# Antibody Fv substitutions at a helical surface of a Helicobacter rhodanese domain

A glutamate near the end of a helix, offering both a charged side chain and an accessible backbone, marked the binding site on the target, a rhodanese domain-containing protein from Helicobacter. An alanine and a glycine-tyrosine-leucine loop followed it, and a second helix lay nearby. All structures and binding effects were computed, and none was measured.

Target sequence: MQYYGKNYKSLAKAVYKEDLKDILENEEWICVDIRMPEDFRRGHLRGARNITTQEELQEVLNQDKKILINCYLGHSASLLGTDLVEAGYLNIYYLDEAVANCL

Starting Fv: VH: QITLKESGPTLVKPTQTLTLTCTFSGFTPDNPLRVVSWIRQPPGKALEWLASIISDWLSLYNPSLKSRLTVTKDTSKNQVVLTMTNMDPVDTATYYCARHNKGRLNYWGQGTLVTVSS VL: DIQMTQSPSSLSTSVGDRVTITCRASQDVKNVLAWYQQKPGKAPKLLIYDATSLQSGVASRFSGSGSGTDFTFTISSLQPEDVATYFCQQRSKGSITFGQGTKLEIK

Backbone model:
């Protein structure tokens, strides 16, 4: 079983600040932000969607695209990423950095 | 070693709600996540996926049955609970819980037969 | 919704024979396909995952091939203990779907 991540371990693949230029606003990707709406509104990754409900997340997971998940620091995203990989979802990635450092 | 066991009633009357519990043991800190599915098999018929609980706030349901199903998890008891409302004789089946490993259903309970009849 | 269709629905053959079972998906499931063995009164047992990978502890006479929509499961030399029903299973696009099964018997 292969784990990824320098800061928080996950079965999902880790993404770092230097990788974002190839991911953000790329039609092959959907960027999901699981933070509180207030913090999302203060600043978020370009083109990210604020996903706060199960229904919203399911809709995104049903698309055949690469999914990047961010939270505040990487921890919650790493946990959700592992859950999704265990459930059998492919192409799951998470931001293993504080999102504030990537804005 | 991970084991799963289904428990609940074996006979249910039409319109009643079925509640089944999956209890698992052998969980270790090295396996930090438990993704569990409920699958049923009517006698002589194909397996049918009912629901998956992926995390405390994320569950997936078979769309044709979604209005009748609820799945919940109690990690303190190592249990996953399935509730299915408005049972009908066509719901007579063996009900299994199974644990995922990267989409693989490699740990199955023994199954419990639930008969729905008047 | 992705439908899985198996062929044949039943098969009767001799010990030592090569057995081939096919599974067709109604949509592209890439390689996200598994094969299970189920004996009467027992839960299914995983044999093959990701279309071609052998599950740990499974005999090497079992194999799988294919991708996309067309998949094949093979028993290279049938043994008496292989009498069972075999199912394919996909997990793509957020759902799990099983084939209807193939009953395998010995003549």
């Amino acid at each position: 079983m292969q784990y990824y991540g320098k800061n928080y371990k996950s079965l999902a693949k880790a993404v770092y600040k230097e990788d974002l230029k190839d991911i953000l606003e790329n039609e092959e990707w959907i960027c999901v932000d699981i933070r509180m709406p207030e913090d999302f509104r203060r600043g978020h990754l370009r083109g990210a969607r604020n996903i706060t409900t199960q229904e919203e997340l399911q809709e995104v997971l049903n698309q055949d695209k690469k999914i990047l998940i961010n939270c505040y620091l990487g921890h919650s995203a790493s946990l959700l990423g592992t859950d999704l990989v265990e459930a059998g979802y492919l192409n799951i990635y998470y931001l293993d950095e504080a999102v504030a450092n990537c804005l | 070693q991970i084991t799963l066991k289904e428990s609940g009633p074996t006979l249910v009357k039409p319109t009643q709600t079925l509640t089944l519990t999956c209890t698992f043991s052998g969980f270790t800190p090295d396996n930090p996540l438990r993704v569990v599915s409920w699958i049923r098999q009517p006698p002589g018929k194909a397996l049918e996926w009912l629901a998956s609980i992926i995390s405390d706030w994320l569950s997936l349901y078979n769309p044709s049955l979604k209005s009748r199903l609820t799945v919940t998890k109690d990690t303190s008891k190592n249990q996953v609970v399935l509730t299915m409302t408005n049972m009908d004789p066509v719901d007579t089946a063996t009900y299994y819980c199974a644990r995922h490993n990267k989409g693989r259903l490699n740990y199955w309970g023994q199954g419990t037969l639930v008969t729905v009849s008047s | 919704d992705i439908q899985m269709t198996q062929s044949p629905s039943s098969l009767s053959t001799s010990v030592g024979d090569r057995v081939t079972i096919t599974c067709r998906a109604s949509q592209d499931v890439k390689n996200v396909l598994a094969w299970y063995q189920q004996k009467p009164g027992k839960a299914p047992k995983l044999l093959i995952y990701d279309a071609t990978s052998l599950q740990s502890g499974v005999a090497s006479r079992f194999s799988g091939s294919g991708s996309g929509t067309d998949f094949t499961f093979t028993i290279s030399s049938l043994q008496p203990e292989d009498v069972a029903t075999y199912f394919c299973q996909q997990r793509s696009k957020g759902s799990i779907t099983f084939g209807q099964g193939t009953k395998l018997e010995i003549k």

Numbering is sequential along each chain and follows no antibody scheme. In the starting model, heavy-chain CDR3 hydrogen-bonded to that glutamate, target Glu86, heavy-chain CDR2 spanned both helices, and light-chain CDR3 met target Ala87 and Gly88. Each round was built on and compared with the baseline, the best design up to that point.

## 1. Heavy-chain Asn101 and light-chain Lys30

Tyrosine in place of heavy-chain Asn101, with histidine in place of light-chain Lys30, left predicted stability about the same. The tyrosine, like the asparagine, only grazed target Glu86. The histidine exchanged the lysine's salt bridge to target Asp64 for packing on target Leu90. New contacts elsewhere, including a hydrogen bond from the light-chain Gly94 backbone to target Tyr89, may have offset the lost charge pair. Neither substitution was kept.

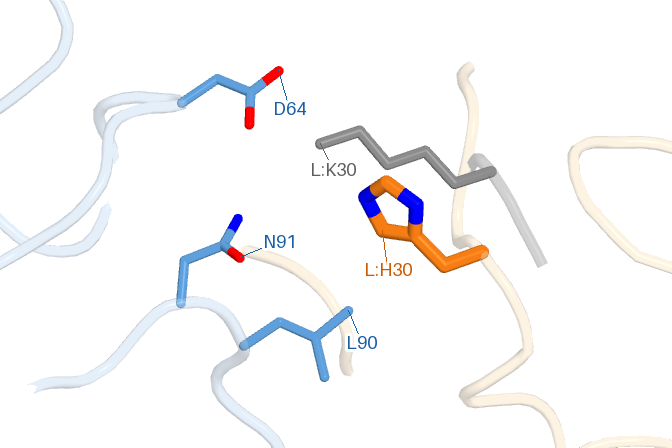
Histidine (orange) in place of light-chain Lys30 (gray), with target Asp64, Leu90 and Asn91 (blue). The close-ups each come from a single predicted structure, whose polar contacts are dashed; the description keeps to bonds found in a majority of the models.

## 2. Heavy-chain His100

Threonine in place of heavy-chain His100 was predicted neither to stabilize nor to destabilize the complex. Histidine had brushed target Glu86 and Ala87, and threonine brushed only Glu86, so there was probably little to lose. Light-chain Lys30 also traded its salt bridge for packing on target Leu90. The baseline stood.

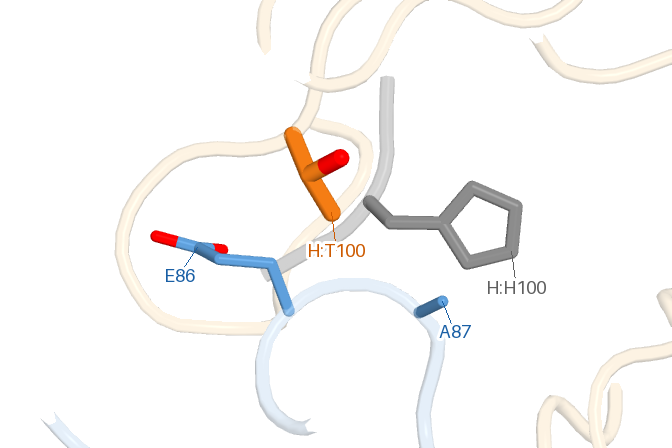
Threonine in place of heavy-chain His100, with target Glu86 and Ala87.

## 3. Heavy-chain Lys102

Leucine in place of heavy-chain Lys102 made no appreciable difference to predicted stability. Both residues packed against target Met1 and formed a backbone-to-backbone hydrogen bond with target Glu86. Neither interaction requires a positive charge, which may explain the tolerance. Lysine was retained.

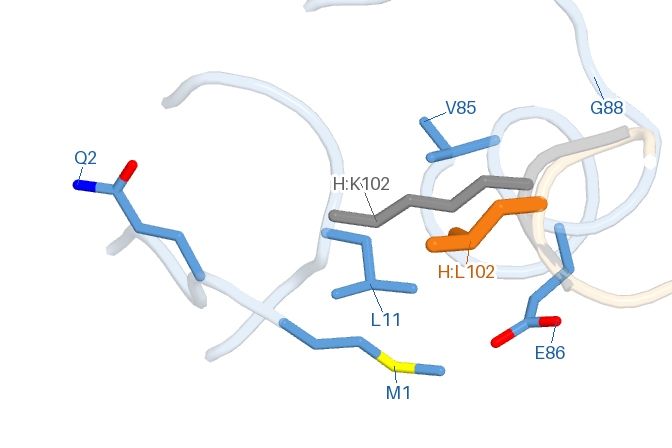
Leucine in place of heavy-chain Lys102, with target residues including Met1, Val85 and Glu86.

## 4. Light-chain Arg91

Phenylalanine in place of light-chain Arg91 was predicted to stabilize the complex greatly. Arginine had packed against target Ala87 and Gly88 and hydrogen-bonded to the Ala87 backbone. The ring gave up that bond but kept the packing and extended it to target Tyr89. Alanine and glycine leave a shallow surface, which probably suited a flat nonpolar ring better than a flexible charged chain.

Heavy-chain Arg34 also gained packing on target Thr82 and Glu86, whereas heavy-chain Leu60 left target Tyr89 and heavy-chain Gly103 lost its backbone bond to target Glu86. This variant became the baseline.

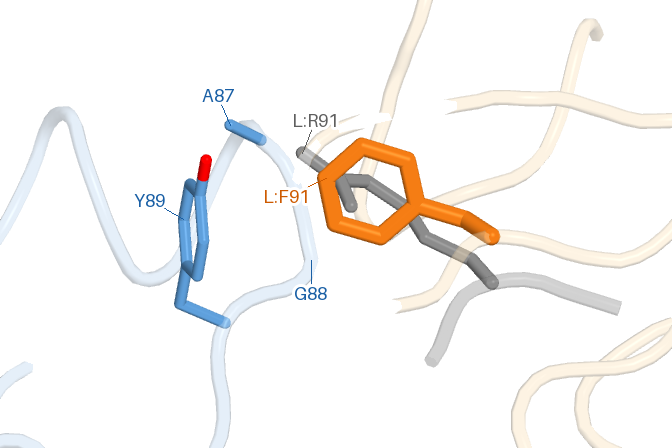
Phenylalanine in place of light-chain Arg91, with target Ala87, Gly88 and Tyr89.

## 5. Heavy-chain Val35 and Leu60

Alanine in place of heavy-chain Val35 and arginine in place of heavy-chain Leu60 were together predicted to destabilize the complex severely. Position 35 shifted its packing from target Glu86 to Ala87, while the arginine kept leucine's contact with target Gln58 and added a hydrogen bond. Two hydrogen bonds disappeared elsewhere, from heavy-chain Asn101 to target Glu86 and from light-chain Lys93 to the target Asn62 backbone. These losses may have outweighed the gains, but neither substitution could be singled out, and both were dropped.

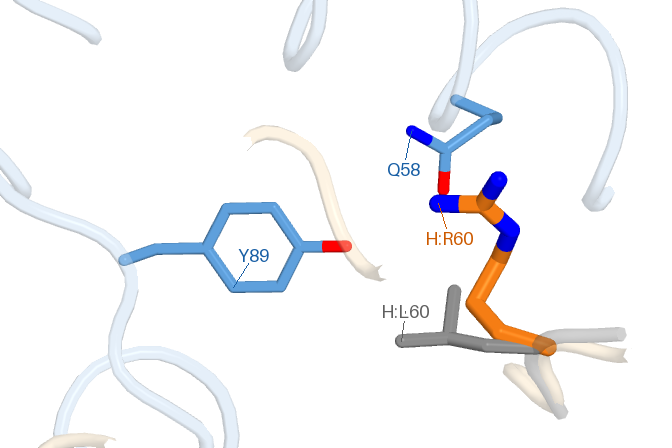
Arginine in place of heavy-chain Leu60, with target Gln58 and Tyr89.

## 6. Light-chain Phe91

With tyrosine in place of light-chain Phe91, a large destabilization was predicted. Packing across target Ala87, Gly88 and Tyr89 shrank to a glancing contact with Gly88, and heavy-chain Leu58 and Ser59 lost interactions with target Gln58. Tyrosine differs only by a hydroxyl, which may have lacked room or a polar partner and so displaced the ring. Phenylalanine stayed.

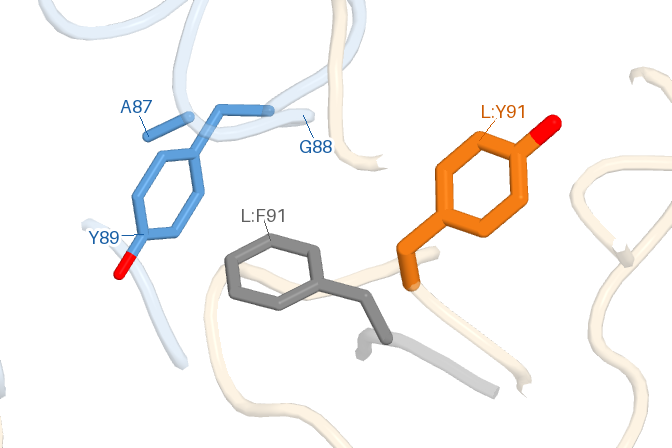
Tyrosine in place of light-chain Phe91, with target Ala87, Gly88 and Tyr89.

## 7. Heavy-chain Leu33 and Ile54

Valine in place of both heavy-chain Leu33 and Ile54 was predicted to stabilize the complex. Position 33 had no consistent target contact before or after, and position 54 kept its packing on target Asp83 and Ala87. Nearby, heavy-chain Ser55 gained contact with target Asp83, and heavy-chain Trp57 with target Ile34. Smaller side chains may have let the CDR2 loop settle more closely, although their effects were not separated. Both were carried forward.

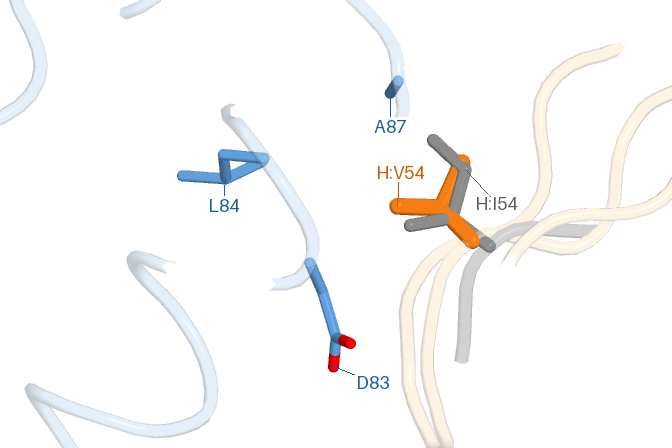
Valine in place of heavy-chain Ile54, with target Asp83, Leu84 and Ala87.

## 8. Heavy-chain Leu60 and His100

Combining threonine in place of heavy-chain Leu60 with alanine in place of heavy-chain His100 was predicted to destabilize the complex strongly. In this baseline, leucine rested on target Gln58, and histidine packed on target Ala87 and hydrogen-bonded to its backbone. Both shorter replacements scarcely reached the target, and heavy-chain Ser59, Asn101 and Gly103 lost hydrogen bonds. Thinning two parts of the interface at once probably cost more than was gained elsewhere. The pair was discarded.

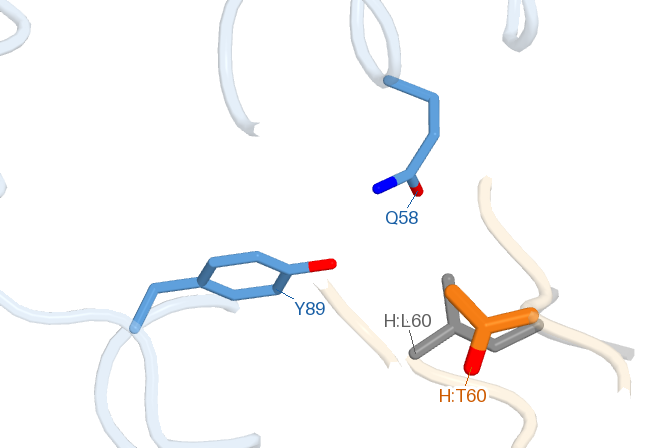
Threonine in place of heavy-chain Leu60, with target Gln58 and Tyr89.

## 9. Heavy-chain His100

Valine in place of heavy-chain His100 was predicted to stabilize the complex and entered the baseline. It packed on target Ala87 without histidine's hydrogen bond. Heavy-chain Val35 gained contact with the same alanine, heavy-chain Arg34 bonded to the target Leu79 backbone, and the heavy-chain Lys102 backbone gained a bond to target Glu86.

A compact hydrophobic side chain appeared to suit the methyl group of target Ala87. The similarly shaped but polar threonine had brought no benefit, though on an earlier baseline.

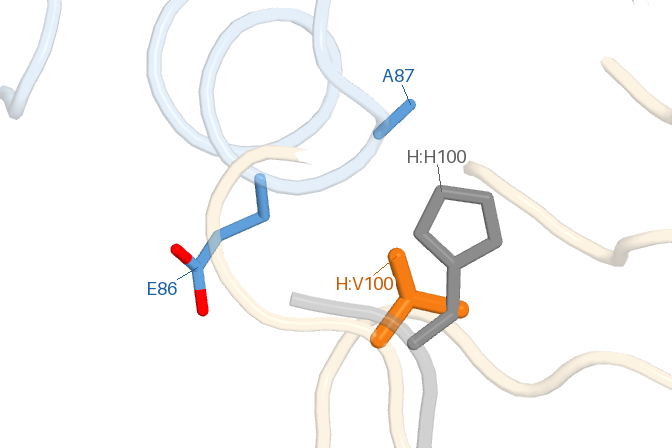
Valine in place of heavy-chain His100, with target Glu86 and Ala87.

## 10. Heavy-chain Val35

Proline in place of heavy-chain Val35 was predicted to destabilize the complex. Packing on target Glu86 and Ala87 persisted, but neighbouring heavy-chain Arg34 abandoned target Leu79, Thr82 and Asp83 for Tyr3 and Glu86. Proline restricts the backbone and may have steered the arginine into a less favorable position. Valine was kept.

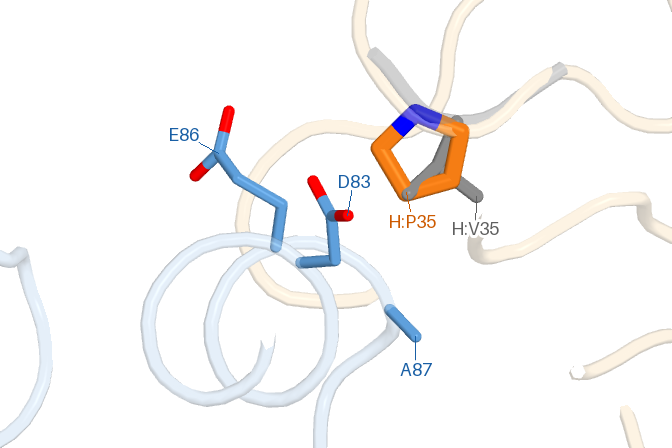
Proline in place of heavy-chain Val35, with target Asp83, Glu86 and Ala87.

## 11. Heavy-chain Asn101

Tyrosine in place of heavy-chain Asn101, this time alone, had little effect on predicted stability. The ring packed against target Glu86 where asparagine had formed a hydrogen bond, and heavy-chain Lys102 lost one bond to that glutamate. The added packing may have roughly balanced these losses. The baseline was unchanged.

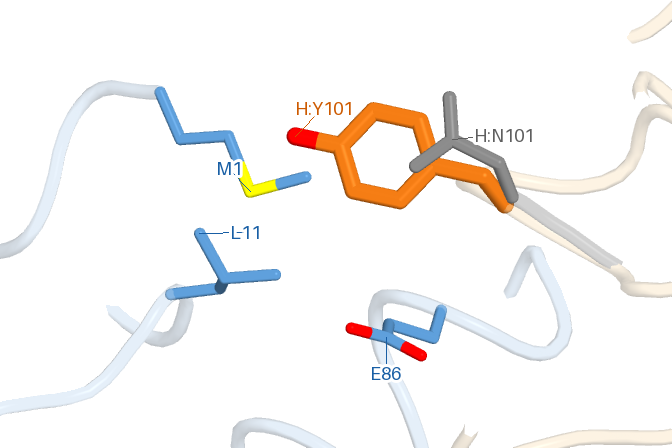
Tyrosine in place of heavy-chain Asn101, with target Met1, Leu11 and Glu86.

## 12. Heavy-chain Asn101

With serine in place of heavy-chain Asn101, the complex was predicted to be about as stable as before. Serine preserved the hydrogen bond to target Glu86, suggesting that a small hydroxyl could stand in for the amide. It was not adopted.

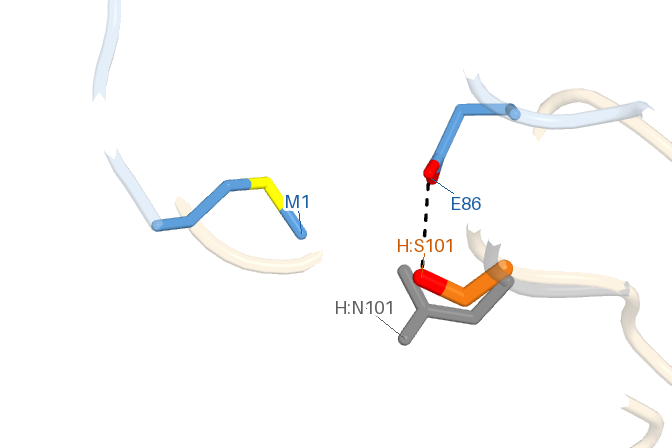
Serine in place of heavy-chain Asn101, with target Met1 and Glu86.

## 13. Heavy-chain Asn101

Arginine in place of heavy-chain Asn101 was predicted to be essentially neutral. It replaced the hydrogen bond to target Glu86 with a salt bridge and packed on target Met1 and Glu86. The cost of desolvating and ordering a long charged side chain may have cancelled these gains. Asparagine remained.

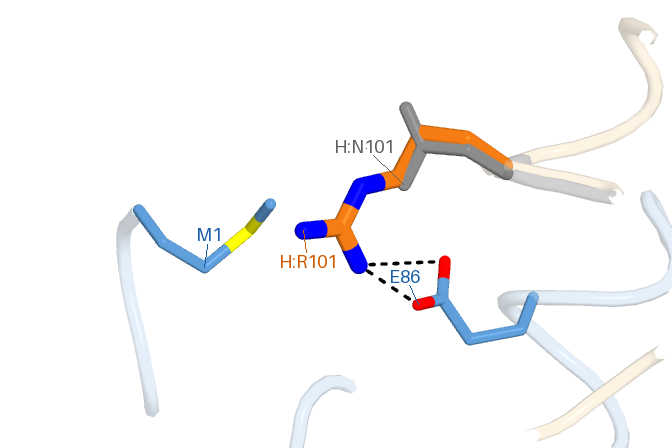
Arginine in place of heavy-chain Asn101, with target Met1 and Glu86.

## 14. Heavy-chain Val54 and Leu58

Isoleucine in place of heavy-chain Val54, paired with threonine in place of heavy-chain Leu58, was predicted to destabilize the complex. Isoleucine contacted target Asp83 and Ala87 as valine had, whereas threonine only skimmed target Gln58, where leucine had packed. Heavy-chain Trp57 also lost the contact with target Ile34 gained in round 7. Extra bulk at position 54, reduced packing at position 58 or both could have been responsible. Neither was kept.

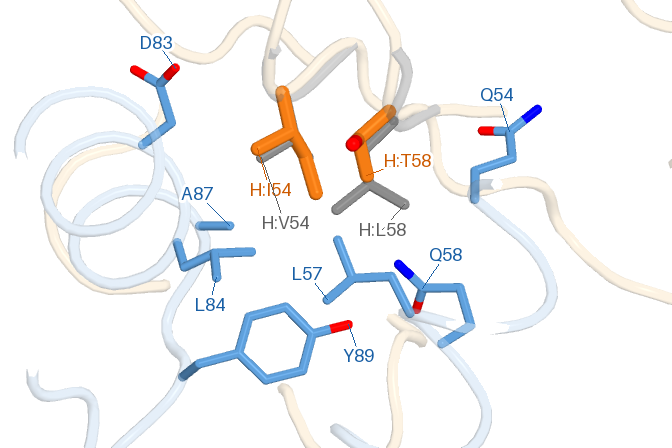
Isoleucine in place of heavy-chain Val54 and threonine in place of heavy-chain Leu58, with target residues including Gln58, Asp83 and Ala87.

## 15. Heavy-chain Val35 and Trp57

For arginine in place of heavy-chain Val35 with leucine in place of heavy-chain Trp57, the prediction was a large destabilization. Arginine formed a salt bridge with target Asp83 but lost valine's packing on target Ala87, and heavy-chain Arg34 left target Leu79 and Thr82. Leucine made only faint contacts where tryptophan had covered target Ile34, Thr53, Gln54 and Leu57. The adjacent arginines may have competed for the same stretch of helix, though this round isolated neither substitution. The baseline held.

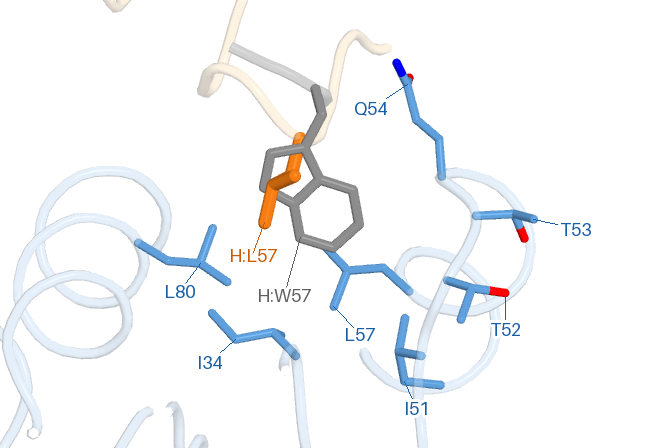
Leucine in place of heavy-chain Trp57, with target residues including Ile34, Thr53, Gln54 and Leu57.

## 16. Heavy-chain Val54 and light-chain Phe91

Lysine in place of heavy-chain Val54 and tyrosine in place of light-chain Phe91 were predicted to destabilize the complex greatly. Both original residues had packed on target Ala87, but the variant could not be placed reliably on the target, so its contacts offered no explanation. The tyrosine alone had been strongly unfavorable in round 6, leaving the lysine's contribution unknown. Both were rejected.

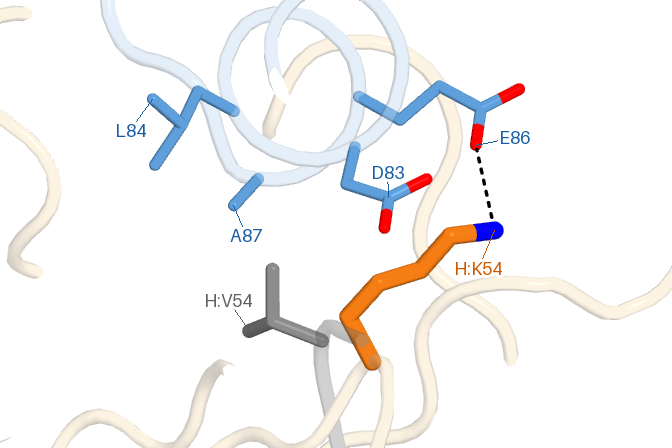
Lysine in place of heavy-chain Val54, with target Asp83, Leu84, Glu86 and Ala87.

## 17. Heavy-chain Trp57 and Ser59

Leucine in place of heavy-chain Trp57, with threonine in place of heavy-chain Ser59, left predicted stability near the baseline. Leucine again lost most of tryptophan's packing, and the position 59 backbone kept its bond to target Gln54 but not Gln58. New packing by heavy-chain Val35 on target Asp83 and heavy-chain Leu60 on target Tyr89 may have compensated. The result suggested that arginine was the larger problem in round 15, unless threonine masked a cost here. The pair was not carried forward.

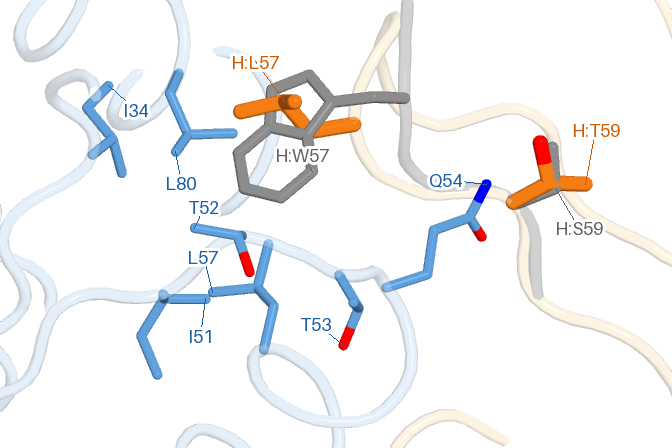
Leucine in place of heavy-chain Trp57 and threonine in place of heavy-chain Ser59, with target residues including Ile34, Gln54, Leu57 and Leu80.

## 18. Heavy-chain Gly103

Tyrosine in place of heavy-chain Gly103 was predicted to destabilize the complex sharply. The ring reached target Gly88 and Leu90, but glycine's backbone hydrogen bond with target Glu86 was lost. Heavy-chain Arg34 and Trp57 also lost contacts, suggesting that accommodating the ring shifted the wider interface. Glycine was retained.

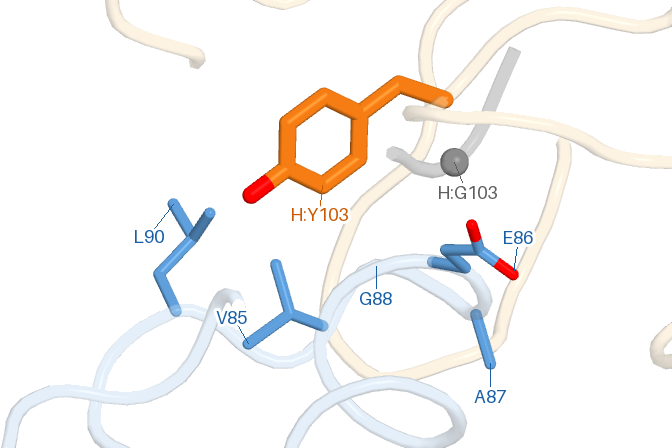
Tyrosine in place of heavy-chain Gly103, with target residues including Glu86, Gly88 and Leu90.

## Resulting design

The round 9 design was the best overall and was predicted to form a far more stable complex than the starting Fv. It carried phenylalanine in place of light-chain Arg91 and valine in place of heavy-chain Leu33, Ile54 and His100, and its interface was modelled with confidence.

Final Fv: VH: QITLKESGPTLVKPTQTLTLTCTFSGFTPDNPVRVVSWIRQPPGKALEWLASIVSDWLSLYNPSLKSRLTVTKDTSKNQVVLTMTNMDPVDTATYYCARVNKGRLNYWGQGTLVTVSS VL: DIQMTQSPSSLSTSVGDRVTITCRASQDVKNVLAWYQQKPGKAPKLLIYDATSLQSGVASRFSGSGSGTDFTFTISSLQPEDVATYFCQQFSKGSITFGQGTKLEIK

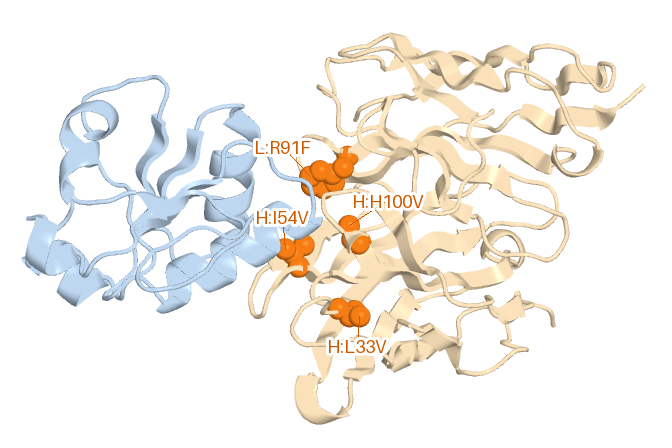
The whole final complex, with the target pale blue, the Fv pale orange and side chains that differ from the start as orange spheres.

## What the predictions favored

The predictions favored close nonpolar packing around target Ala87. This meant phenylalanine at light-chain position 91, reaching across to target Gly88 and Tyr89, and valine at heavy-chain positions 35, 54 and 100. The benefit at position 54 was seen only together with heavy-chain Val33.

Polar contacts bordered this patch. Heavy-chain Arg34 and Arg99 formed salt bridges with target Asp83 and Glu86, respectively, though neither was varied. The heavy-chain Lys102 and Gly103 backbones also bonded to target Glu86. Glycine was preferred at heavy-chain position 103, whereas positions 101 and 102 tolerated every side chain tried. Against target Gln58, paired substitutions supported keeping heavy-chain Leu58 and Leu60, while heavy-chain Trp57 appeared replaceable despite its broad contacts.

The clearest things to avoid were arginine or tyrosine at light-chain position 91, proline at heavy-chain position 35 and a bulky ring at heavy-chain position 103. No introduced charge improved a prediction, even where it formed a salt bridge. Overall, the models favored snug hydrophobic side chains around target Ala87, with the heavy-chain CDR3 backbone left free to approach target Glu86.